# Working Around Lys17: Side-Chain Changes in a Minibinder for a THUMP Domain Protein

Lys17 is the residue to notice first on this target. It is a positively charged side chain on a surface that is otherwise mostly greasy or neutral, with Ile20, Leu23, Tyr27 and Leu28 offering nonpolar area, Asn16 and Asn24 adding polar amides, and Glu21 carrying a negative charge. These residues are helical; Leu31, at the edge of the site, lies in a loop.

The target is a THUMP domain-containing protein from Sulfolobaceae, and the sequence shown may be one domain of it. The binder is a 72-residue minibinder. Structures and outcomes alike are computed: each verdict on binding comes from a model's estimate of the interface, not from a measurement.

Target sequence: MEEPKLILTVKNNKNNKCIIEILNRLYLKDLNSKAEEIIKNVILVYTSLTPIMAYGLLISAPPSCLAKIYPVDLVIHSVKEREIIDKITEFLKKNIQFKTFYVDCYDRGIKINCREVEIGIGIGLRGFASVDYKNPEKVIVVNVIKDSTYMSVIKKGQEKVSVISLR

Starting binder sequence: MSFLEKVPELLKAMVLAVIEGKKIPTFTEEQKEIIKSMSEEQVDEAAELIEEVSGGFLKGQAEYLRQYKKNN

In the starting model, the binder's helix 1 does most of the work. Leu4 rests on Asn16, Val7 on Ile20, Pro8 on Ile20 and Leu23, and Leu11 on Asn24 and Tyr27. Further along, Lys12 and Val15 cover Tyr27, Val15 also reaches Leu28, and Leu16 meets Leu31. Helix 3 adds Leu49, Glu52 and Val53 around Lys17, with Glu52 forming a salt bridge to it. Each candidate below changes the parent sequence, meaning the best design up to that point.

## L11F

This candidate replaces Leu11, in the middle of the helix 1 contact surface, with phenylalanine. It ranks lower than the parent sequence, which stays in place. Leu11 lies against the target's Asn24 and Tyr27, whereas Phe11 has no reliably predicted placement there. A likely reason is size: the aromatic ring is bulkier than the leucine it replaces.

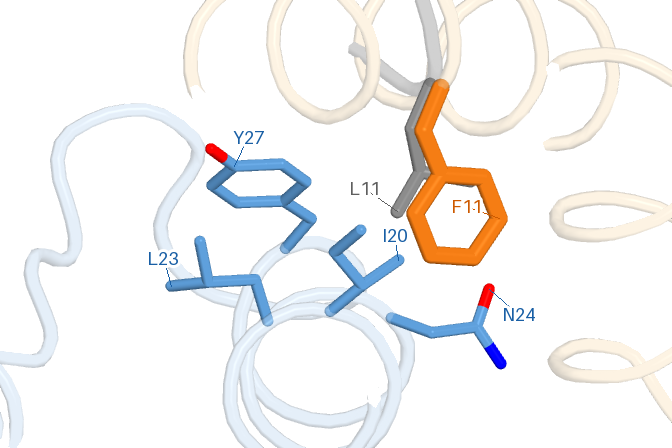
L11F, with the old side chain in gray, the new one in orange and the target's Ile20, Leu23, Asn24 and Tyr27 in blue, the variant laid onto the earlier design's pose. Each close-up shows one of several predicted models, with close polar atoms joined by dashes; a bond that most other predictions lack is treated as absent in the text.

## L4I

Here Leu4, near the start of helix 1, becomes isoleucine. The predicted effect is neutral, and the parent sequence is kept. Leu4 touches the target's Asn16; Ile4 keeps that contact and adds Ile20. The two side chains are equally large and equally nonpolar, which probably explains why so little changes.

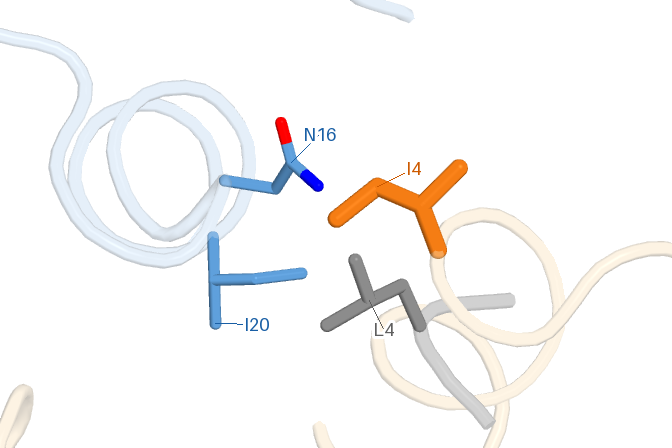
L4I beside the target's Asn16 and Ile20.

## P8V + L16F

Two helix 1 positions change together: Pro8 to valine and Leu16 to phenylalanine. The candidate is expected to be a weaker binder, so neither change is carried forward. Pro8 had covered the target's Ile20 and Leu23, and Leu16 had met Leu31. Neither replacement is placed with confidence. All four side chains are nonpolar, so polarity offers no explanation, and the pair cannot show which change matters more.

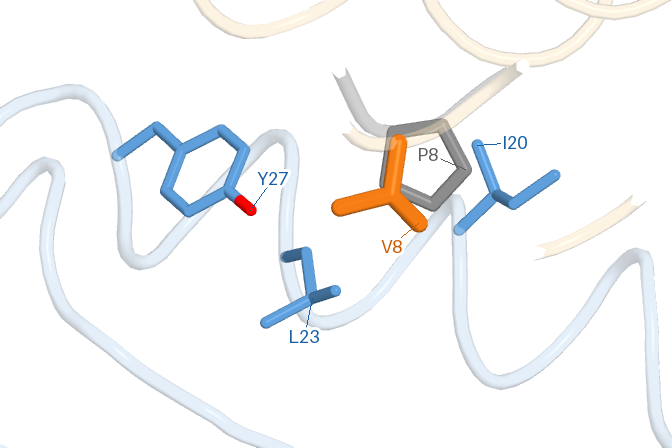
P8V beside the target's Ile20, Leu23 and Tyr27.

## L4Y + E52F

This candidate puts tyrosine at position 4 in helix 1 and phenylalanine at position 52 in helix 3. The predicted effect is negative, and the parent sequence stands. Before the change, Leu4 lies on the target's Asn16 while Glu52 holds Lys17 through a salt bridge. Afterward, neither new side chain has a dependable position. Losing the negative charge opposite Lys17 plausibly contributes, though the larger Tyr4 could also be at fault.

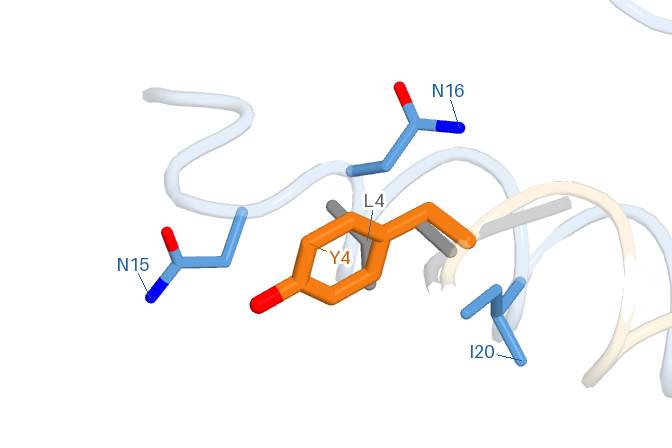
L4Y beside the target's Asn15, Asn16 and Ile20.

## V53E

Val53, one position after Glu52 in helix 3, becomes glutamate. The candidate ranks lower than the parent sequence and is set aside. Val53 is a small nonpolar contact for the target's Lys17, Ile20 and Glu21; the model gives Glu53 no trustworthy pose. Lys17 might seem to welcome another negative charge, but Glu21 is also close by, and its like charge is a plausible reason for the drop.

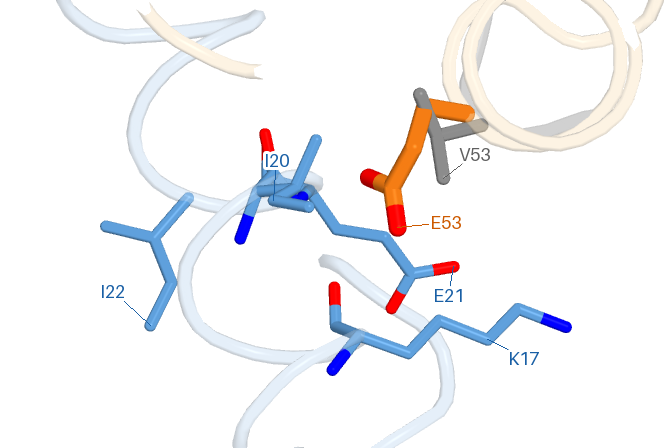
V53E beside the target's Lys17, Ile20, Glu21 and Ile22, the variant laid onto the earlier design's pose.

## S2T + L58Q

One change lies in the loop before helix 1, serine to threonine at position 2; the other swaps Leu58 in helix 4 for glutamine. Together they rank higher than the parent sequence, and both are carried forward. Position 2 has no lasting target contact before or after, and position 58 only grazes the target's Asn24 in both models. The contacts therefore do not explain the gain. A polar side chain may suit the neighborhood of Asn24, but the two changes are never separated.

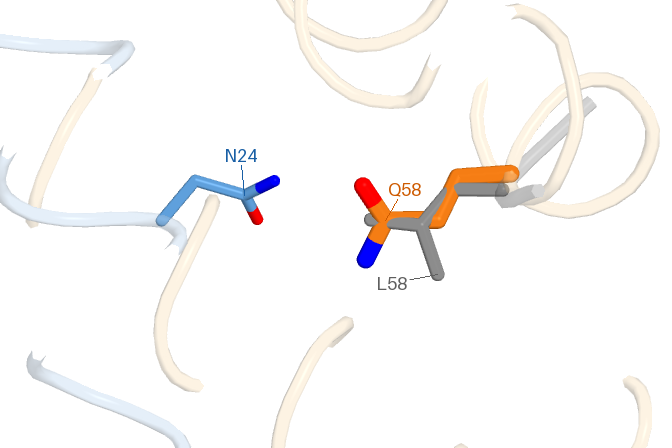
L58Q beside the target's Asn24.

## L11E + E52L

Position 11 returns, now as glutamate, while Glu52 becomes leucine. This candidate is expected to be a much weaker binder, and the parent sequence remains. In that parent, Leu11 covers the target's Leu23, Asn24 and Tyr27, and Glu52 pairs with Lys17. Neither new residue settles into a confident position. The swap puts a charge where a nonpolar side chain had been and takes one away from Lys17; either could hurt, and the pair does not say which dominates.

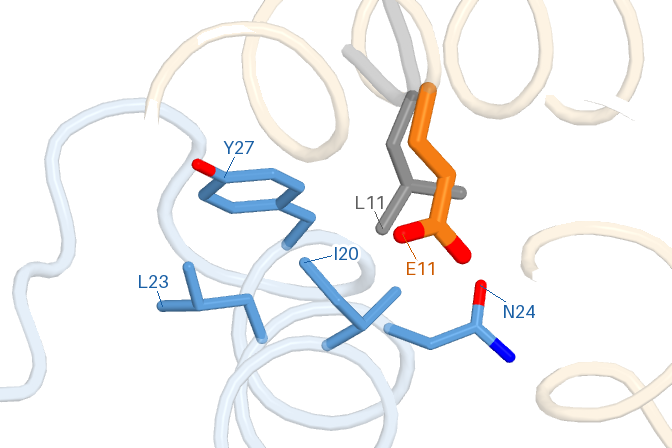
L11E beside the target's Ile20, Leu23, Asn24 and Tyr27, the variant laid onto the earlier design's pose.

## L49Y + S54V

Both changes are in helix 3: Leu49 to tyrosine and Ser54 to valine. The candidate ranks much lower than the parent sequence, so both are dropped. Leu49 had rested on the target's Lys17, while Ser54 had made only marginal contact with Asn24. In the variant, neither residue can be placed reliably. Tyrosine is larger than leucine and may not fit beside Lys17, although S54V could share the blame.

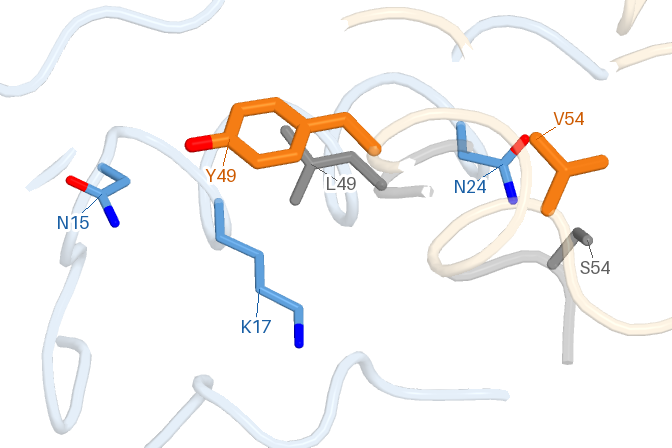
L49Y + S54V beside the target's Asn15, Lys17 and Asn24.

## P8L

Pro8 is changed again, this time alone and to leucine. The predicted effect is strongly positive, and Leu8 becomes part of the parent sequence. Leu8 covers the target's Ile20 and Leu23, just as Pro8 did. Nearby, Leu4 gains contact with Ile20 while Leu11 loses Leu23. That modest exchange does not account for so large a gain; leucine's longer nonpolar side chain may simply fill the space better.

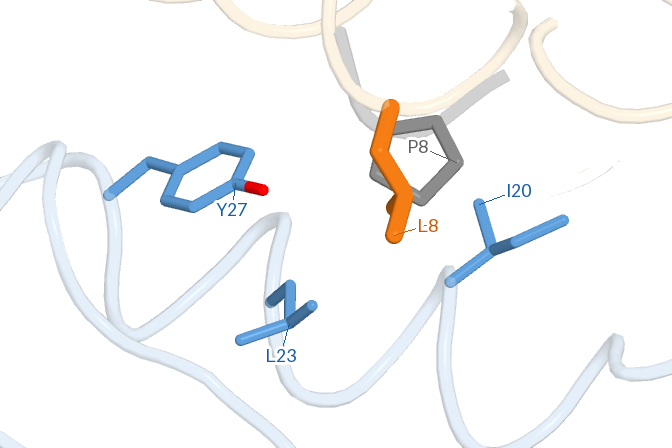
P8L beside the target's Ile20, Leu23 and Tyr27.

## L8F + S54R

This candidate enlarges position 8 to phenylalanine and places arginine at position 54 in helix 3. It is expected to be a much weaker binder, and Leu8 and Ser54 are retained. Leu8's contacts with the target's Ile20 and Leu23 have no confident counterpart in the variant, nor does Ser54's glancing touch on Asn24. An aromatic ring may be too bulky at position 8, but the added positive charge at position 54 is an equally open possibility.

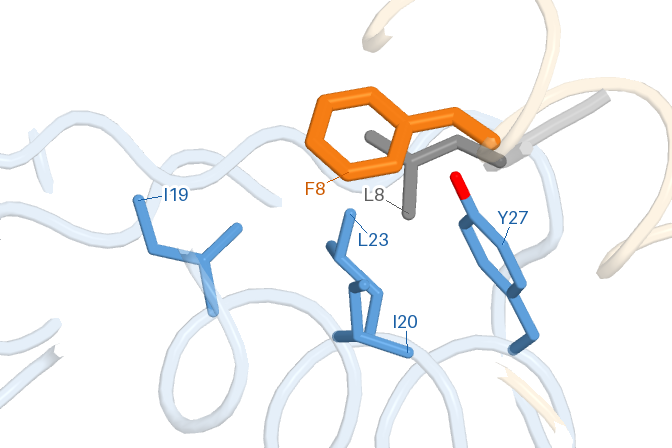
L8F beside the target's Ile19, Ile20, Leu23 and Tyr27.

## I19S + Q58Y

Ile19, toward the far end of helix 1, becomes serine, and Gln58 in helix 4 becomes tyrosine. The candidate ranks far below the parent sequence, and neither change is kept. Ile19 had lain against the target's Leu28, with Gln58 at the fringe of Asn24. Both replacements lack a well-defined pose. Serine is small and polar, a poor substitute for a nonpolar partner to Leu28, yet Tyr58 may contribute too.

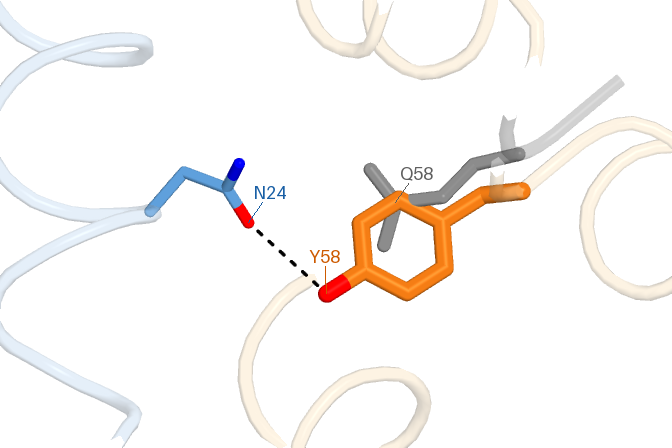
Q58Y beside the target's Asn24.

## V53L

Val53 is tested by itself as leucine. The predicted effect is strongly negative, and valine stays. This result is puzzling: Val53 touches the target's Ile20 and Glu21 in the parent model, and Leu53 keeps both while adding Lys17. Its neighbor Glu52, however, no longer packs against Lys17. These contacts do not explain the size of the drop, though the longer side chain may crowd its surroundings.

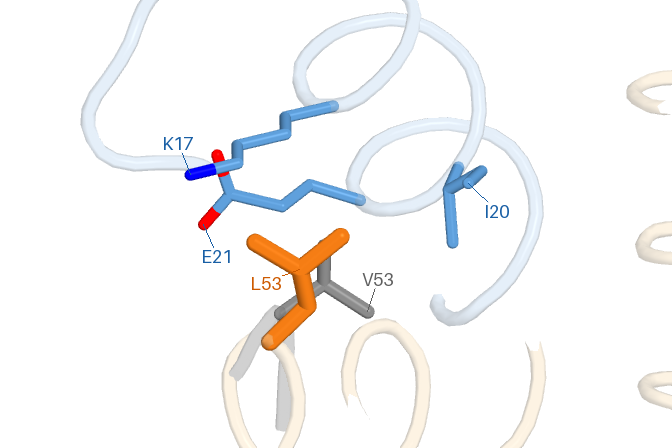
V53L beside the target's Lys17, Ile20 and Glu21.

## L11N

Leu11 now becomes asparagine, with nothing else altered. The candidate is expected to be a much weaker binder, so leucine is retained. Leu11 lies on the target's Asn24 and Tyr27, but Asn11 finds no confident placement. An amide might look like a natural match for Asn24, yet the prediction goes the other way, probably because it gives up nonpolar surface.

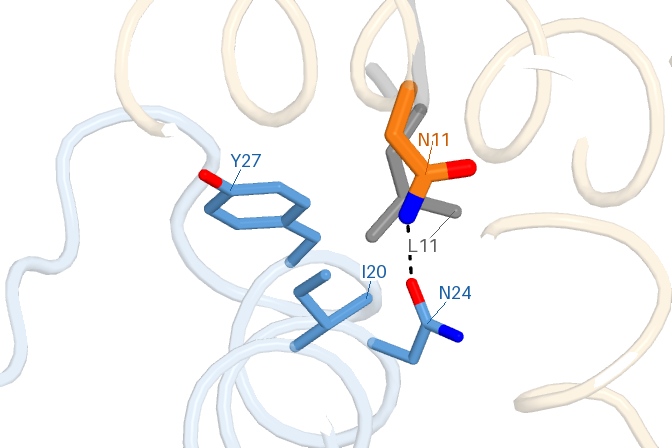
L11N beside the target's Ile20, Asn24 and Tyr27.

## F3W + L49I

Phe3, at the beginning of helix 1, becomes tryptophan, and Leu49 in helix 3 becomes isoleucine. The pair ranks higher than the parent sequence, and both changes move forward. Phe3 had no stable target contact, whereas Trp3 reaches Asn16 and Ile20. Ile49 keeps Leu49's contacts with Lys17 and Ile20. Elsewhere, Val15 gains Asn24 and Val53 loses Ile20. Tryptophan's larger aromatic surface is a reasonable source of the gain, but the contribution of Ile49 is not isolated.

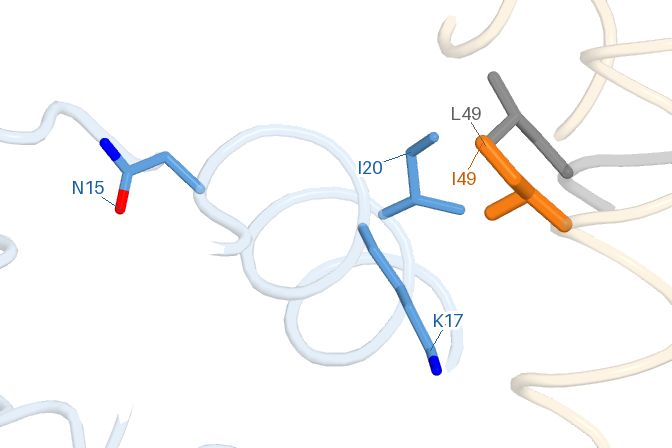
L49I beside the target's Asn15, Lys17 and Ile20.

## L8V

Leu8 is trimmed to valine. The candidate ranks lower than the parent sequence, and leucine remains. Val8 still touches the target's Leu23 but loses Ile20. Its backbone gains a hydrogen bond to Tyr27, and Leu11 picks up Ile20 and Leu23. Those additions do not rescue the prediction, perhaps because valine is too small to replace leucine's nonpolar cover.

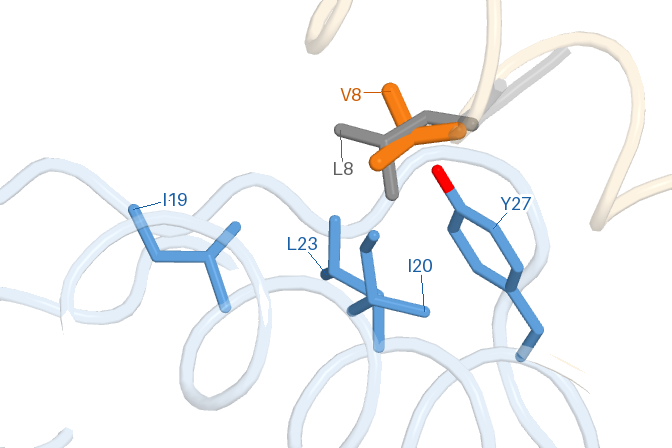
L8V beside the target's Ile19, Ile20, Leu23 and Tyr27.

## W3F + E5D

Trp3 goes back to phenylalanine while Glu5, also in helix 1, is shortened to aspartate. The predicted effect is strongly negative, and the parent sequence is unchanged. Trp3's contacts with the target's Asn16 and Ile20 disappear. So do Leu4's with Ile19, Val7's with Ile20 and Val15's with Asn24. Position 5 has no steady target contact in either form. Losing tryptophan's larger surface probably matters, but E5D was never tested alone.

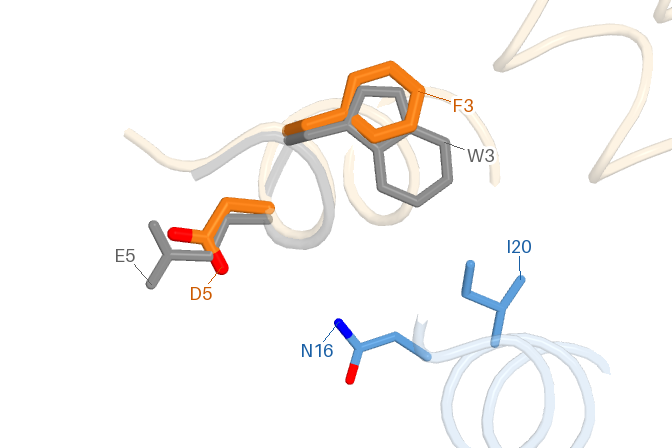
W3F + E5D beside the target's Asn16 and Ile20.

## The final design

The best design is the parent sequence left after these candidates. It carries S2T, F3W, P8L, L49I and L58Q, and is expected to be a far stronger binder than the starting design.

Final binder sequence: MTWLEKVLELLKAMVLAVIEGKKIPTFTEEQKEIIKSMSEEQVDEAAEIIEEVSGGFQKGQAEYLRQYKKNN

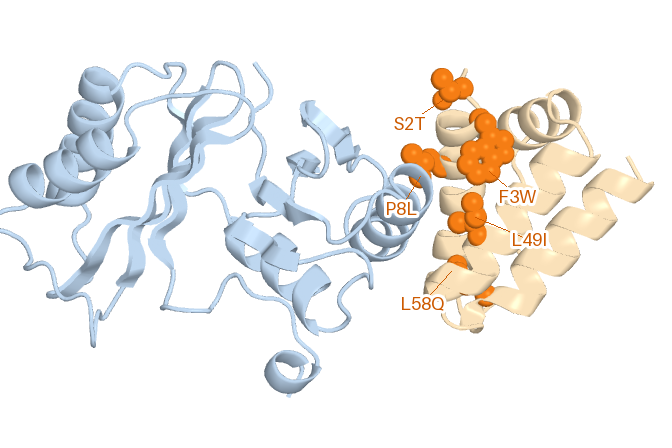
The whole final complex, with the target in pale blue, the binder in pale orange and the side chains that differ from the start as orange spheres.

## What this target wants from a binder

The predictions favor a nonpolar helix laid along the target's Ile20, Leu23, Tyr27 and Leu28. Position 11 is the clearest case: leucine outranks phenylalanine and asparagine in single changes, and glutamate does poorly in a pair. Position 8 also favors leucine. Proline and valine each rank lower in direct comparisons, while phenylalanine fails only alongside another change. Position 4 is more tolerant, accepting leucine or isoleucine.

Around Lys17, the predictions favor keeping Glu52 for its salt bridge, though both replacements there came with other changes. Beside it, position 53 favors compact valine over glutamate or leucine. Position 49 seems to suit isoleucine or leucine better than tyrosine, again from paired changes.

At the edges, tryptophan at position 3 looks useful for covering Asn16 and Ile20, and Gln58 is modelled with a hydrogen bond to Asn24; neither benefit has been isolated. What to avoid is clearer: polar or charged groups at position 11, and extra bulk at positions 11 and 53, even when a model shows more contacts.